# Redesigning a helical minibinder against peptidyl-tRNA hydrolase

The target is peptidyl-tRNA hydrolase from Chironomini, possibly a single domain of it. The binder is a 72-residue helical minibinder.

Target sequence: MTLIQYIIVRKDLMKALKWNIGAVITQCCHAVAAINEMTRDNDELTKQYLSTENIDKMHKCVLGIENQEKLEELHKKLNDNGVISKLWIEQPENIPTCIALKPYEKESVQEYFKDLKLMR

Starting binder sequence: GEPLTEADLRFIVARARIILEAAGGRDDVAVESVLHKYFSSRADIEAFVRVARESGDPRVAALAEEILERSR

Predicted complex (target, then binder):
Amino acid sequence: MTLIQYIIVRKDLMKALKWNIGAVITQCCHAVAAINEMTRDNDELTKQYLSTENIDKMHKCVLGIENQEKLEELHKKLNDNGVISKLWIEQPENIPTCIALKPYEKESVQEYFKDLKLMR
Amino acid sequence: GEPLTEADLRFIVARARIILEAAGGRDDVAVESVLHKYFSSRADIEAFVRVARESGDPRVAALAEEILERSR
Repeated sequence: MTLIQYIIVRKDLMKALKWNIGAVITQCCHAVAAINEMTRDNDELTKQYLSTENIDKMHKCVLGIENQEKLEELHKKLNDNGVISKLWIEQPENIPTCIALKPYEKESVQEYFKDLKLMR
Repeated sequence: GEPLTEADLRFIVARARIILEAAGGRDDVAVESVLHKYFSSRADIEAFVRVARESGDPRVAALAEEILERSR
């Protein structure tokens, strides 16, 4: 059983909006902190992922997605299929930047991301 | 990295206008957002101040001056 946390981040934040890499990394940090807090008390996989046995090996996978429209389409698809995630909405601009899933067994969710590549 | 180009700086001025409007009068929020997202060097901040002053937008100019002050 391989627990993993998927993170999907817009590639156009740096390319089109000219954000520096630190700002992009922070988006992912926000989304992860949020989804972990939202699920830590009521989700057995999140509890296992954050447990003392696993705290030093919390595997994550960061994938790139083209733009806002594709990110929102993916978020809707995840929600429609009961896949628990957080869409981070950056303030003050009120723009979606990334999705963080709660921890899952990799095989249970990996098909949703088959067309995406590692963030480069 | 490489210094921000004149085109980059003009783009950031346009983004700063949008961010100031979105912040709804909370200029400290806009200042932090622009500083965090766009600048990693004092040289780029100084170039931004020049371009912001020349833009003719007093709110963007004031934001740029505050970013410069925070970088001291």

All structures and binding effects described here were computed from models, and none has been tested by experiment.

The site on the target combines three kinds of surface. L17, K18, W19 and N20 offer nonpolar surface, a positive charge and polar groups. The target's A23 lies on a nearby helix. E90, Q91, P92 and E93 form an acidic stretch with a proline in it.

In the starting model, helix 1 of the binder placed D8 in a salt bridge with K18, F11 against L17 and K18, and I19, A22 and A23 around P92. On helix 2, V29 and S33 also touched P92. K37 reached E90 and E93, while Y38 lay over K18 and W19. Each step below was compared with the working design, the best version so far.

## Step 1: I19R/S33H

The predicted binding outcome for I19R/S33H, with the starting design as the point of comparison, was a loss, so the start remained the working design. I19 had rested on P92 and E93. R19 kept those contacts and added salt bridges with E90 and E93, plus a side-chain hydrogen bond to the backbone of Q91. H33, however, lost S33's contact with P92, and the binder's A23 and V29 came away from it too. Perhaps the added charge pairing did not repay the lost packing around the proline, though the two changes were not separated.

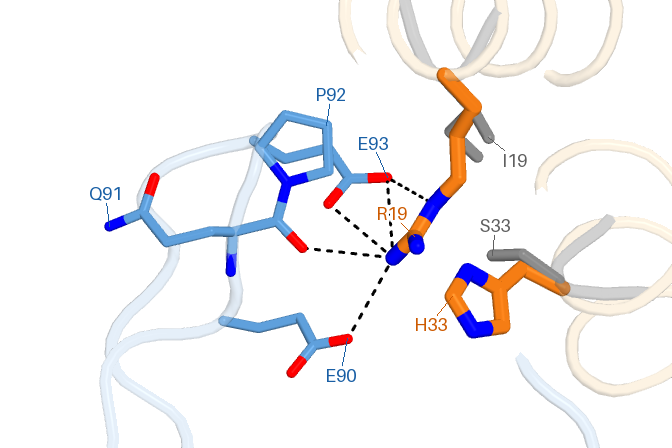
I19R and S33H beside the target's E90, Q91, P92 and E93 (blue), with the new side chains in orange and the old binder, its side chains in gray, laid onto the new pose. Dashes in these pictures mark polar contacts in a single prediction; a bond that most other predictions lack is treated as absent in the text.

## Step 2: I19L/A23Q

Introducing I19L/A23Q was predicted to lower binding to the target, and the working design was unchanged. L19 still touched P92 and E93, and Q23 still touched P92 as the binder's A23 had. S33 gained a hydrogen bond to E93 and the backbone of F39 gained one to N20, but A22 lost its contact with P92. One possible reason is that the longer, polar glutamine fitted less well beside the proline than a small alanine. The contacts alone do not settle it.

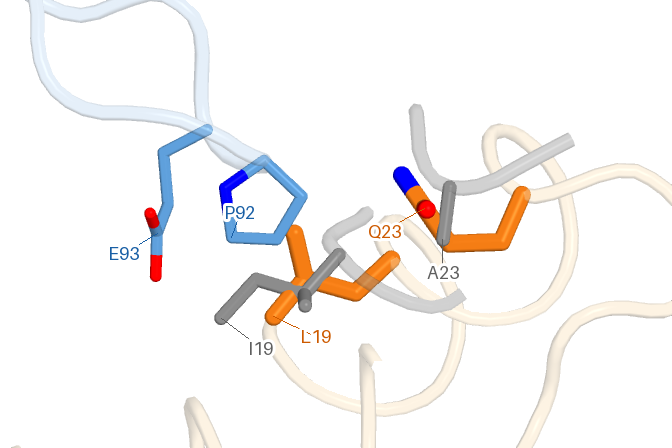
I19L and A23Q on the binder, shown with the target's P92 and E93.

## Step 3: R15L/I19L/H36F

For the R15L/I19L/H36F variant, predicted affinity for the target fell far below that of the working design, which was kept. R15 had only grazed L17 and E93, I19 had rested on P92 and E93, and H36 had touched the target's A23 while its backbone hydrogen-bonded to N20. The model gave no trustworthy bound arrangement for the variant, so its new contacts cannot be read. Two of the changes swapped polar side chains for nonpolar ones, but nothing here shows which change did the harm.

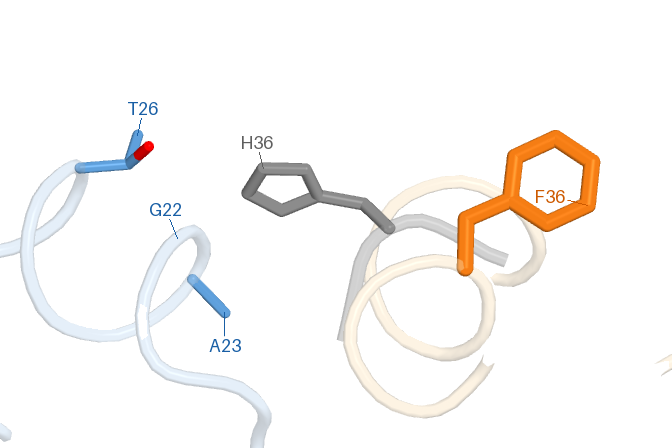
H36F on the binder, laid onto the earlier design's pose near the target's G22, A23 and T26.

## Step 4: F11M/K37T

Under F11M/K37T, predicted affinity for the target went down, and the pair was not carried forward. M11 kept F11's contacts with L17 and K18. K37 had formed salt bridges with E90 and E93; T37 formed neither, though it still touched W19 and the target's A23 and kept its backbone hydrogen bonds to N20. R15 picked up a salt bridge with E93. Threonine is short and uncharged, so the loss of K37's charge pairing is a plausible cause, but F11M was present as well.

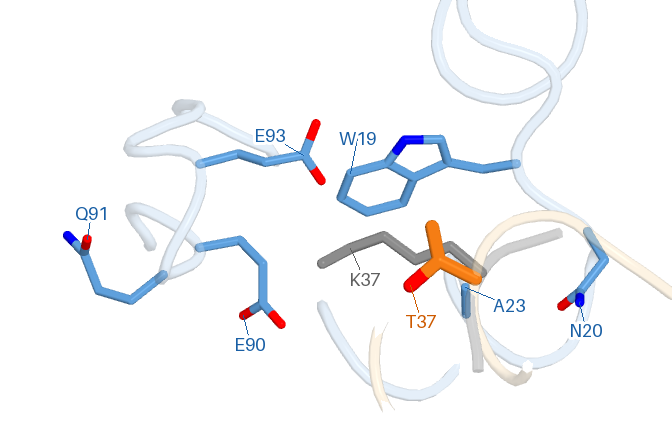
K37T on the binder, with the target's W19, N20, A23, E90, Q91 and E93.

## Step 5: D8N/I19K/K37R

Adding D8N/I19K/K37R to the binder was predicted to make binding much weaker, and the working design stood. D8 had paired with K18, I19 had covered P92 and E93, and K37 had bridged to E90 and E93. No reliable placement emerged for the variant. D8N removed a negative charge that had faced a lysine, which may have contributed. K37R kept the positive charge, so charge alone cannot account for the result at that position, and the three effects remain tangled.

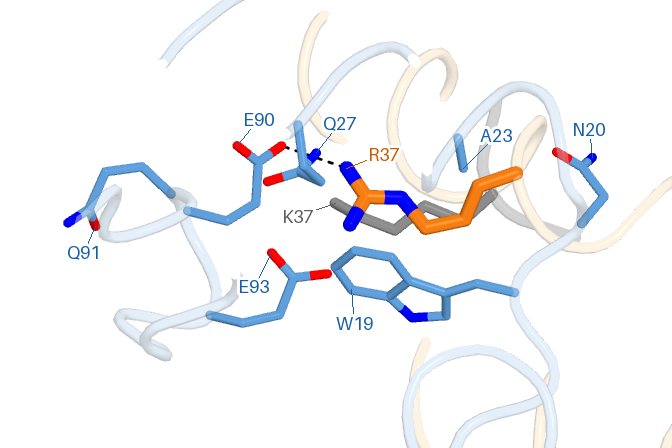
K37R on the binder, with the target's W19, N20, A23, Q27, E90, Q91 and E93.

## Step 6: R15T/S33D/F39L

R15T/S33D/F39L on the target was a probable large impairment by prediction, so all three changes were dropped. In the working design R15 lightly touched L17 and E93, S33 rested on P92, and F39 made slight contact with N20. The variant's bound position was too uncertain to interpret. S33D put a negative charge on a part of the binder facing the acidic E90 and E93, and repulsion there is a reasonable suspicion, but only that.

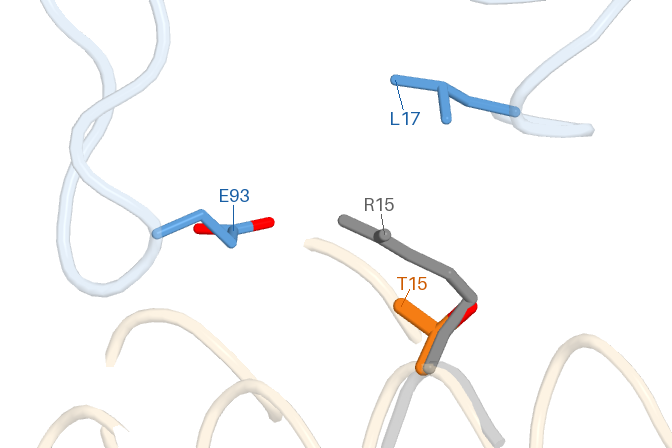
R15T on the binder, laid onto the earlier design's pose near the target's L17 and E93.

## Step 7: D8N/K37V

The predicted binding outcome for D8N/K37V, set against the working design, was a large loss, and the pair was set aside. Both positions had carried charge pairs: D8 with K18, and K37 with E90 and E93. Asparagine and valine are uncharged and cannot form such pairs, which probably mattered. The modeled complex was not dependable enough to show what replaced them, or to divide the loss between the two changes.

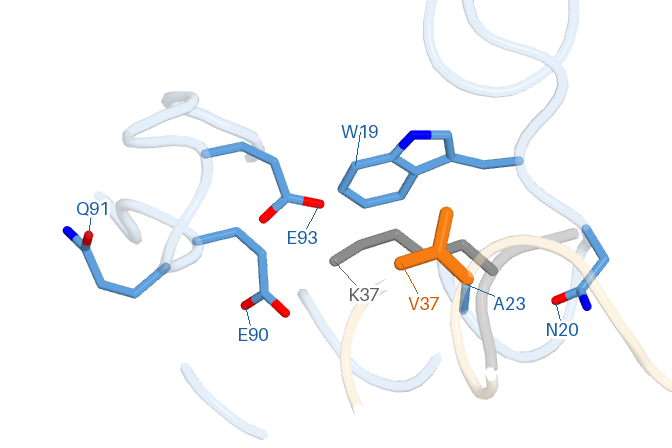
K37V on the binder, with the target's W19, N20, A23, E90, Q91 and E93.

## Step 8: L4K

Introducing L4K was predicted to raise binding to the target, and the change was carried into a new working design. L4 sits in the loop before helix 1 and had no lasting contact with the target; neither did K4. The contacts therefore do not explain the gain. What the change certainly did was replace a nonpolar side chain with a positively charged one.

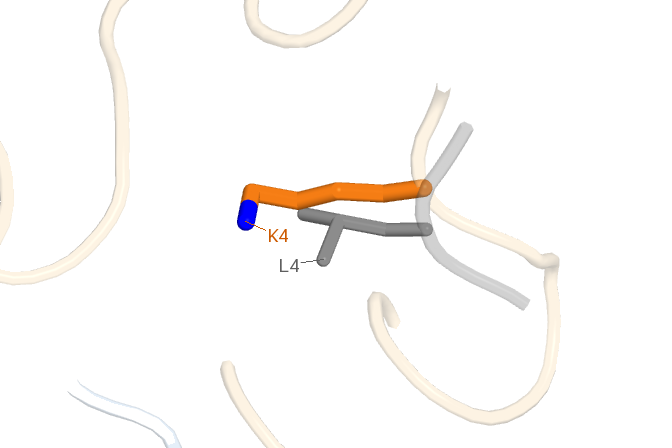
L4K in the binder's first loop, where no target residue is close enough to be drawn.

## Step 9: D8S/A22V/K37E

For the D8S/A22V/K37E variant, predicted affinity for the target fell far below that of the working design, which now included K4 and was kept. In that design D8 only skimmed K18, A22 rested on P92, and K37 still bridged to E90 and E93. K37E reversed the charge facing those two acids, so repulsion is a likely contributor. The variant had no well-defined bound pose, and the shares of D8S and A22V are unknown.

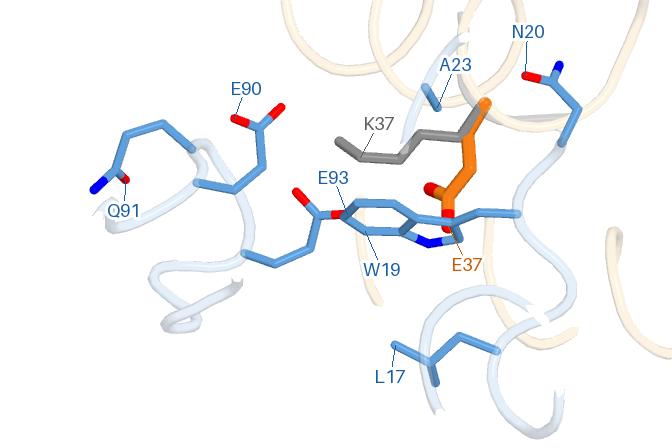
K37E on the binder, laid onto the earlier design's pose near the target's L17, W19, N20, A23, E90, Q91 and E93.

## Step 10: A7E

Under A7E, predicted affinity for the target held about steady, and the working design kept A7. This helix 1 position had no lasting contact with the target before or after the change. Even a switch from a small nonpolar side chain to a negatively charged one made little predicted difference, as might be expected for a residue away from the interface.

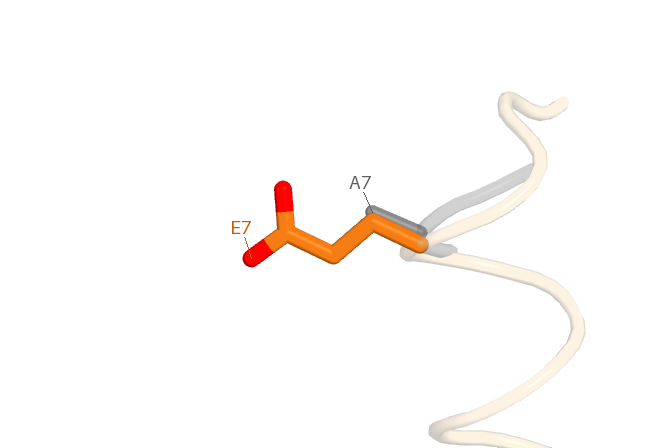
A7E on helix 1 of the binder, where no target residue is close enough to be drawn.

## Step 11: F11E/A22D

Adding F11E/A22D to the binder was predicted to make binding much weaker, and neither change was kept. F11 had covered L17 and K18, while E11 held no lasting contact with the target. D22 still touched P92, as A22 had. R15 moved onto L17 and S33 gained a hydrogen bond to E93, but Y38 lost its side-chain hydrogen bond to the backbone of L17. A charged glutamate is probably a poor substitute for a nonpolar side chain beside L17, though A22D may have added to the loss.

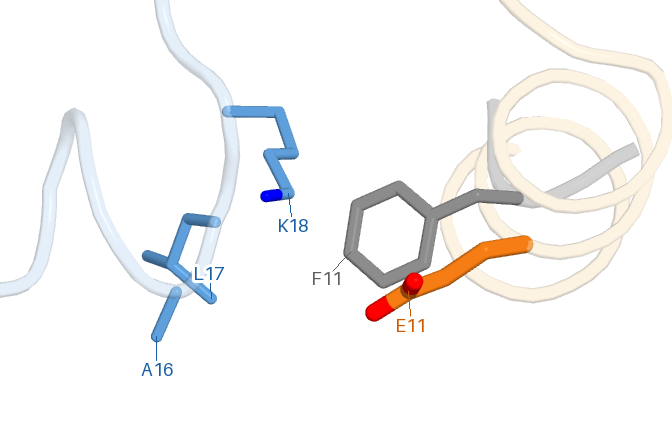
F11E on the binder, with the target's A16, L17 and K18.

## Step 12: F11Y/R15S/F39G

F11Y/R15S/F39G on the target was a probable impairment by prediction, and the working design was retained. Y11 kept the contacts with L17 and K18. S15 gave up R15's light touch on L17. G39 gained a backbone hydrogen bond to N20 where F39 had only brushed that residue. The contacts looked largely preserved, so they do not explain the loss or show which change caused it.

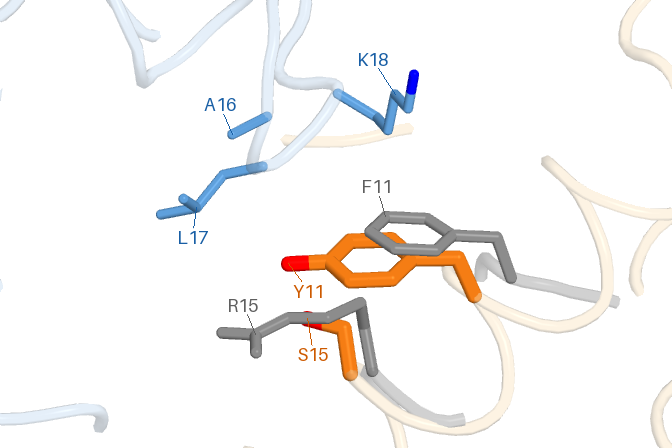
F11Y and R15S on the binder, with the target's A16, L17 and K18.

## Step 13: F11V/A22G/Y38F

The predicted binding outcome for F11V/A22G/Y38F, with the working design as the point of comparison, was a gain, and all three changes were carried forward. V11 still covered L17 and K18. G22 touched P92 more lightly than A22 had. F38 kept Y38's contacts with K18 and W19 but lost the hydrogen bond to the backbone of L17. D8 and I12 now rested on K18, and R15 on L17. The smaller valine may have let these neighbors come closer, although the gain belongs to the three changes together.

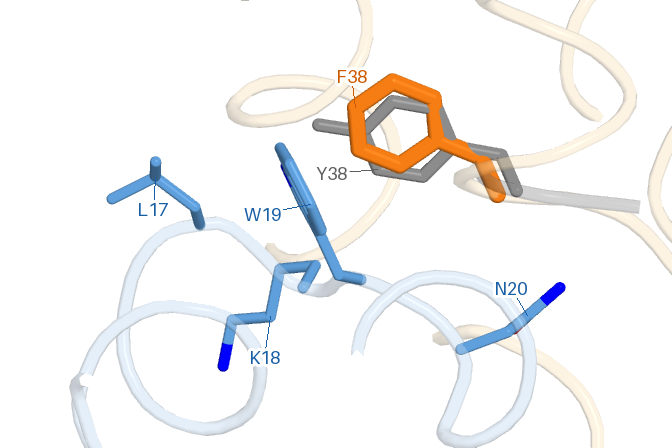
Y38F on the binder, with the target's L17, K18, W19 and N20.

## Step 14: R15W/I19N/K37T

Introducing R15W/I19N/K37T was predicted to lower binding to the target by a large margin, and the working design was untouched. R15 had rested on L17, I19 on P92 and E93, and K37 had bridged to E90 and E93. No convincing bound pose was found. I19N replaced a nonpolar side chain with a polar one beside the proline, and K37T removed a charge facing two acids. Either could have hurt, as could the bulky W15.

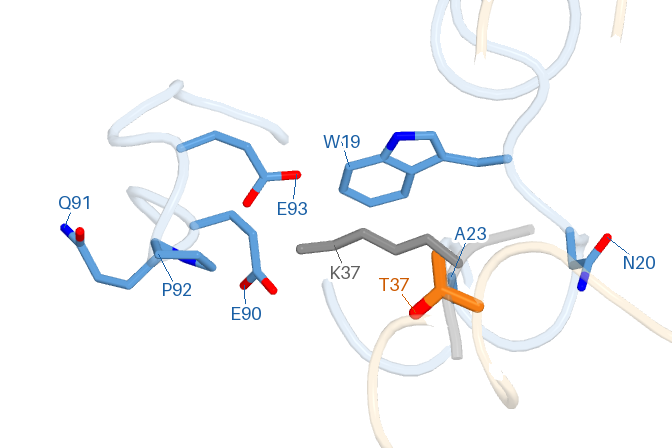
K37T on the binder, laid onto the earlier design's pose near the target's W19, N20, A23, E90, Q91, P92 and E93.

## Step 15: H36R

For the H36R variant, predicted affinity for the target stayed about level with that of the working design, so H36 was retained. H36 had rested on the target's A23. R36 gave up that contact but formed a salt bridge with E90, and its backbone hydrogen-bonded to N20. The gains and the loss may roughly have offset each other.

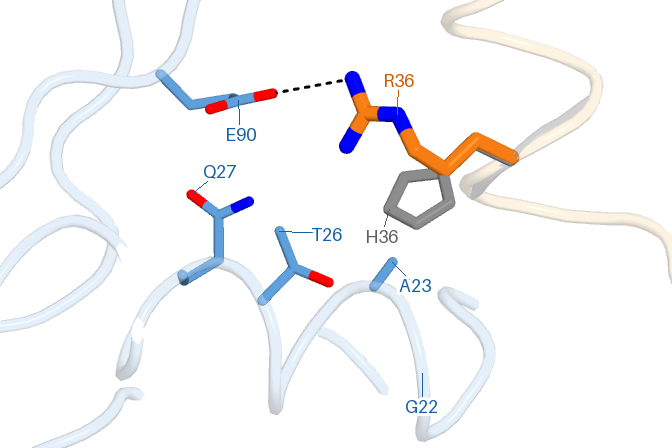
H36R on the binder, with the target's G22, A23, T26, Q27 and E90.

## Step 16: L35R/H36Q

Under L35R/H36Q, predicted affinity for the target went up, and both changes entered the working design. Position 35 had no lasting contact with the target before or after. Q36 gave up H36's contact with the target's A23, while its backbone hydrogen-bonded to N20. Elsewhere, the side chain of K4 gained a hydrogen bond to the backbone of K18. These new polar contacts fit the gain, but they do not show how much each change contributed.

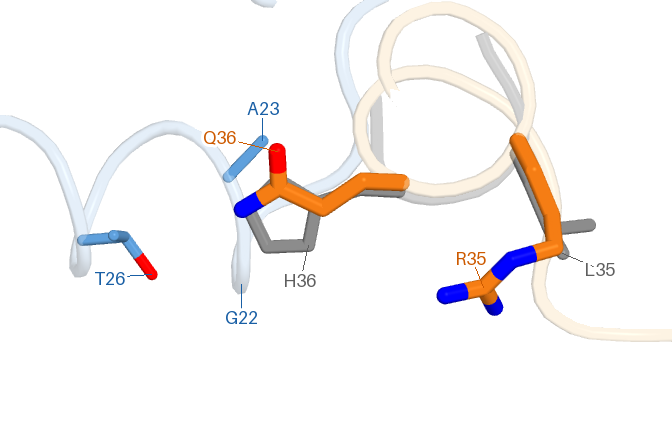
L35R and H36Q on the binder, with the target's G22, A23 and T26.

## Step 17: D8N/S33D

Adding D8N/S33D to the binder was predicted to make binding much weaker, and the working design kept D8 and S33. N8 still touched K18 and hydrogen-bonded to it, but the salt bridge was gone. D33 still touched P92, now with its negative charge close to E90 and E93. The K4 hydrogen bond and the binder's A23 contact with P92 were also lost. Repulsion at position 33 and the lost charge pair at position 8 are both likely causes, and they were not separated.

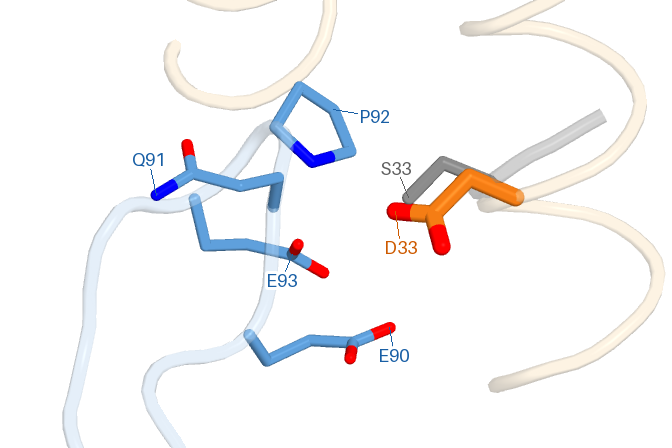
S33D on the binder, with the target's E90, Q91, P92 and E93.

## Step 18: V11Y

V11Y on the target was a probable large impairment by prediction, and V11 stayed. Y11 still touched L17 and K18, but D8 and I12 no longer rested on K18, and K4 lost its hydrogen bond to the backbone of K18. Since this was a single change, the predicted loss belongs to it. Tyrosine's greater bulk probably disturbed the neighboring contacts that had surrounded valine.

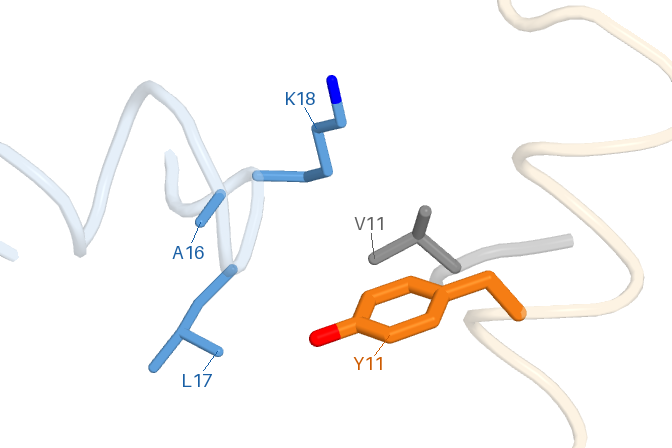
V11Y on the binder, with the target's A16, L17 and K18.

## The best design

The best design was the one reached in step 16, carrying L4K, F11V, A22G, L35R, H36Q and Y38F. Its predicted binding was far better than that of the starting design.

Final binder sequence: GEPKTEADLRVIVARARIILEGAGGRDDVAVESVRQKFFSSRADIEAFVRVARESGDPRVAALAEEILERSR

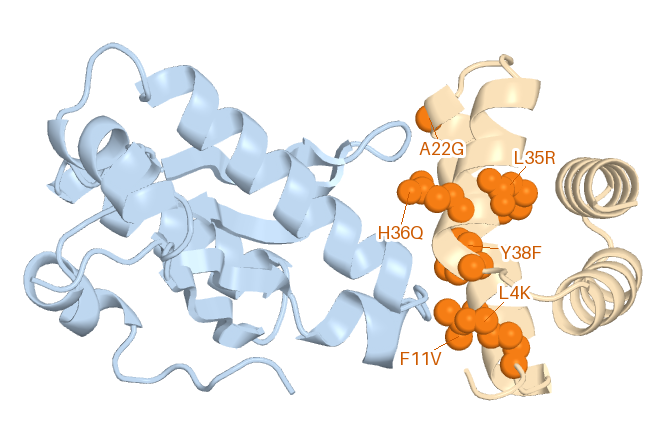
The whole final complex, with the target in pale blue, the binder in pale orange, and the side chains that differ from the start as orange spheres.

## What this target wants from a binder

The predictions favor a binder that matches the site's three surfaces. Near K18, they favor the negative charge of D8: every variant that replaced it fared far worse, though always alongside other changes. Beside L17 and K18, position 11 favors a compact nonpolar side chain. Valine belonged to a winning set, and V11Y alone was a large predicted loss. Glutamate lost contact there, though it was tested with A22D.

Around P92, the predictions favor keeping I19, A23 and S33. Arginine, leucine, lysine and asparagine at position 19 all appeared in losing sets, and so did glutamine at 23 and histidine or aspartate at 33. A negative charge at 33 deserves particular caution because E90 and E93 are close. Position 22 tolerated glycine within a winning set, whereas valine and aspartate appeared only in losing ones.

K37 faces those same acids with a positive charge and also reaches W19 and N20. Threonine, arginine, valine and glutamate all came with predicted losses, but never alone, so lysine is the favored choice rather than a proven requirement. At position 38, an aromatic ring over K18 and W19 appears useful, and phenylalanine served without tyrosine's hydrogen bond. Position 36 accepted arginine with little change and glutamine within a winning pair.

Residues outside the main contacts can matter too. L4K alone gave a predicted gain before it had any visible contact, while A7E changed little. Above all, the predictions advise against judging a change by its new contacts alone: R19 gained salt bridges and Y11 kept its neighbors on the target, yet both belonged to variants predicted to bind less well.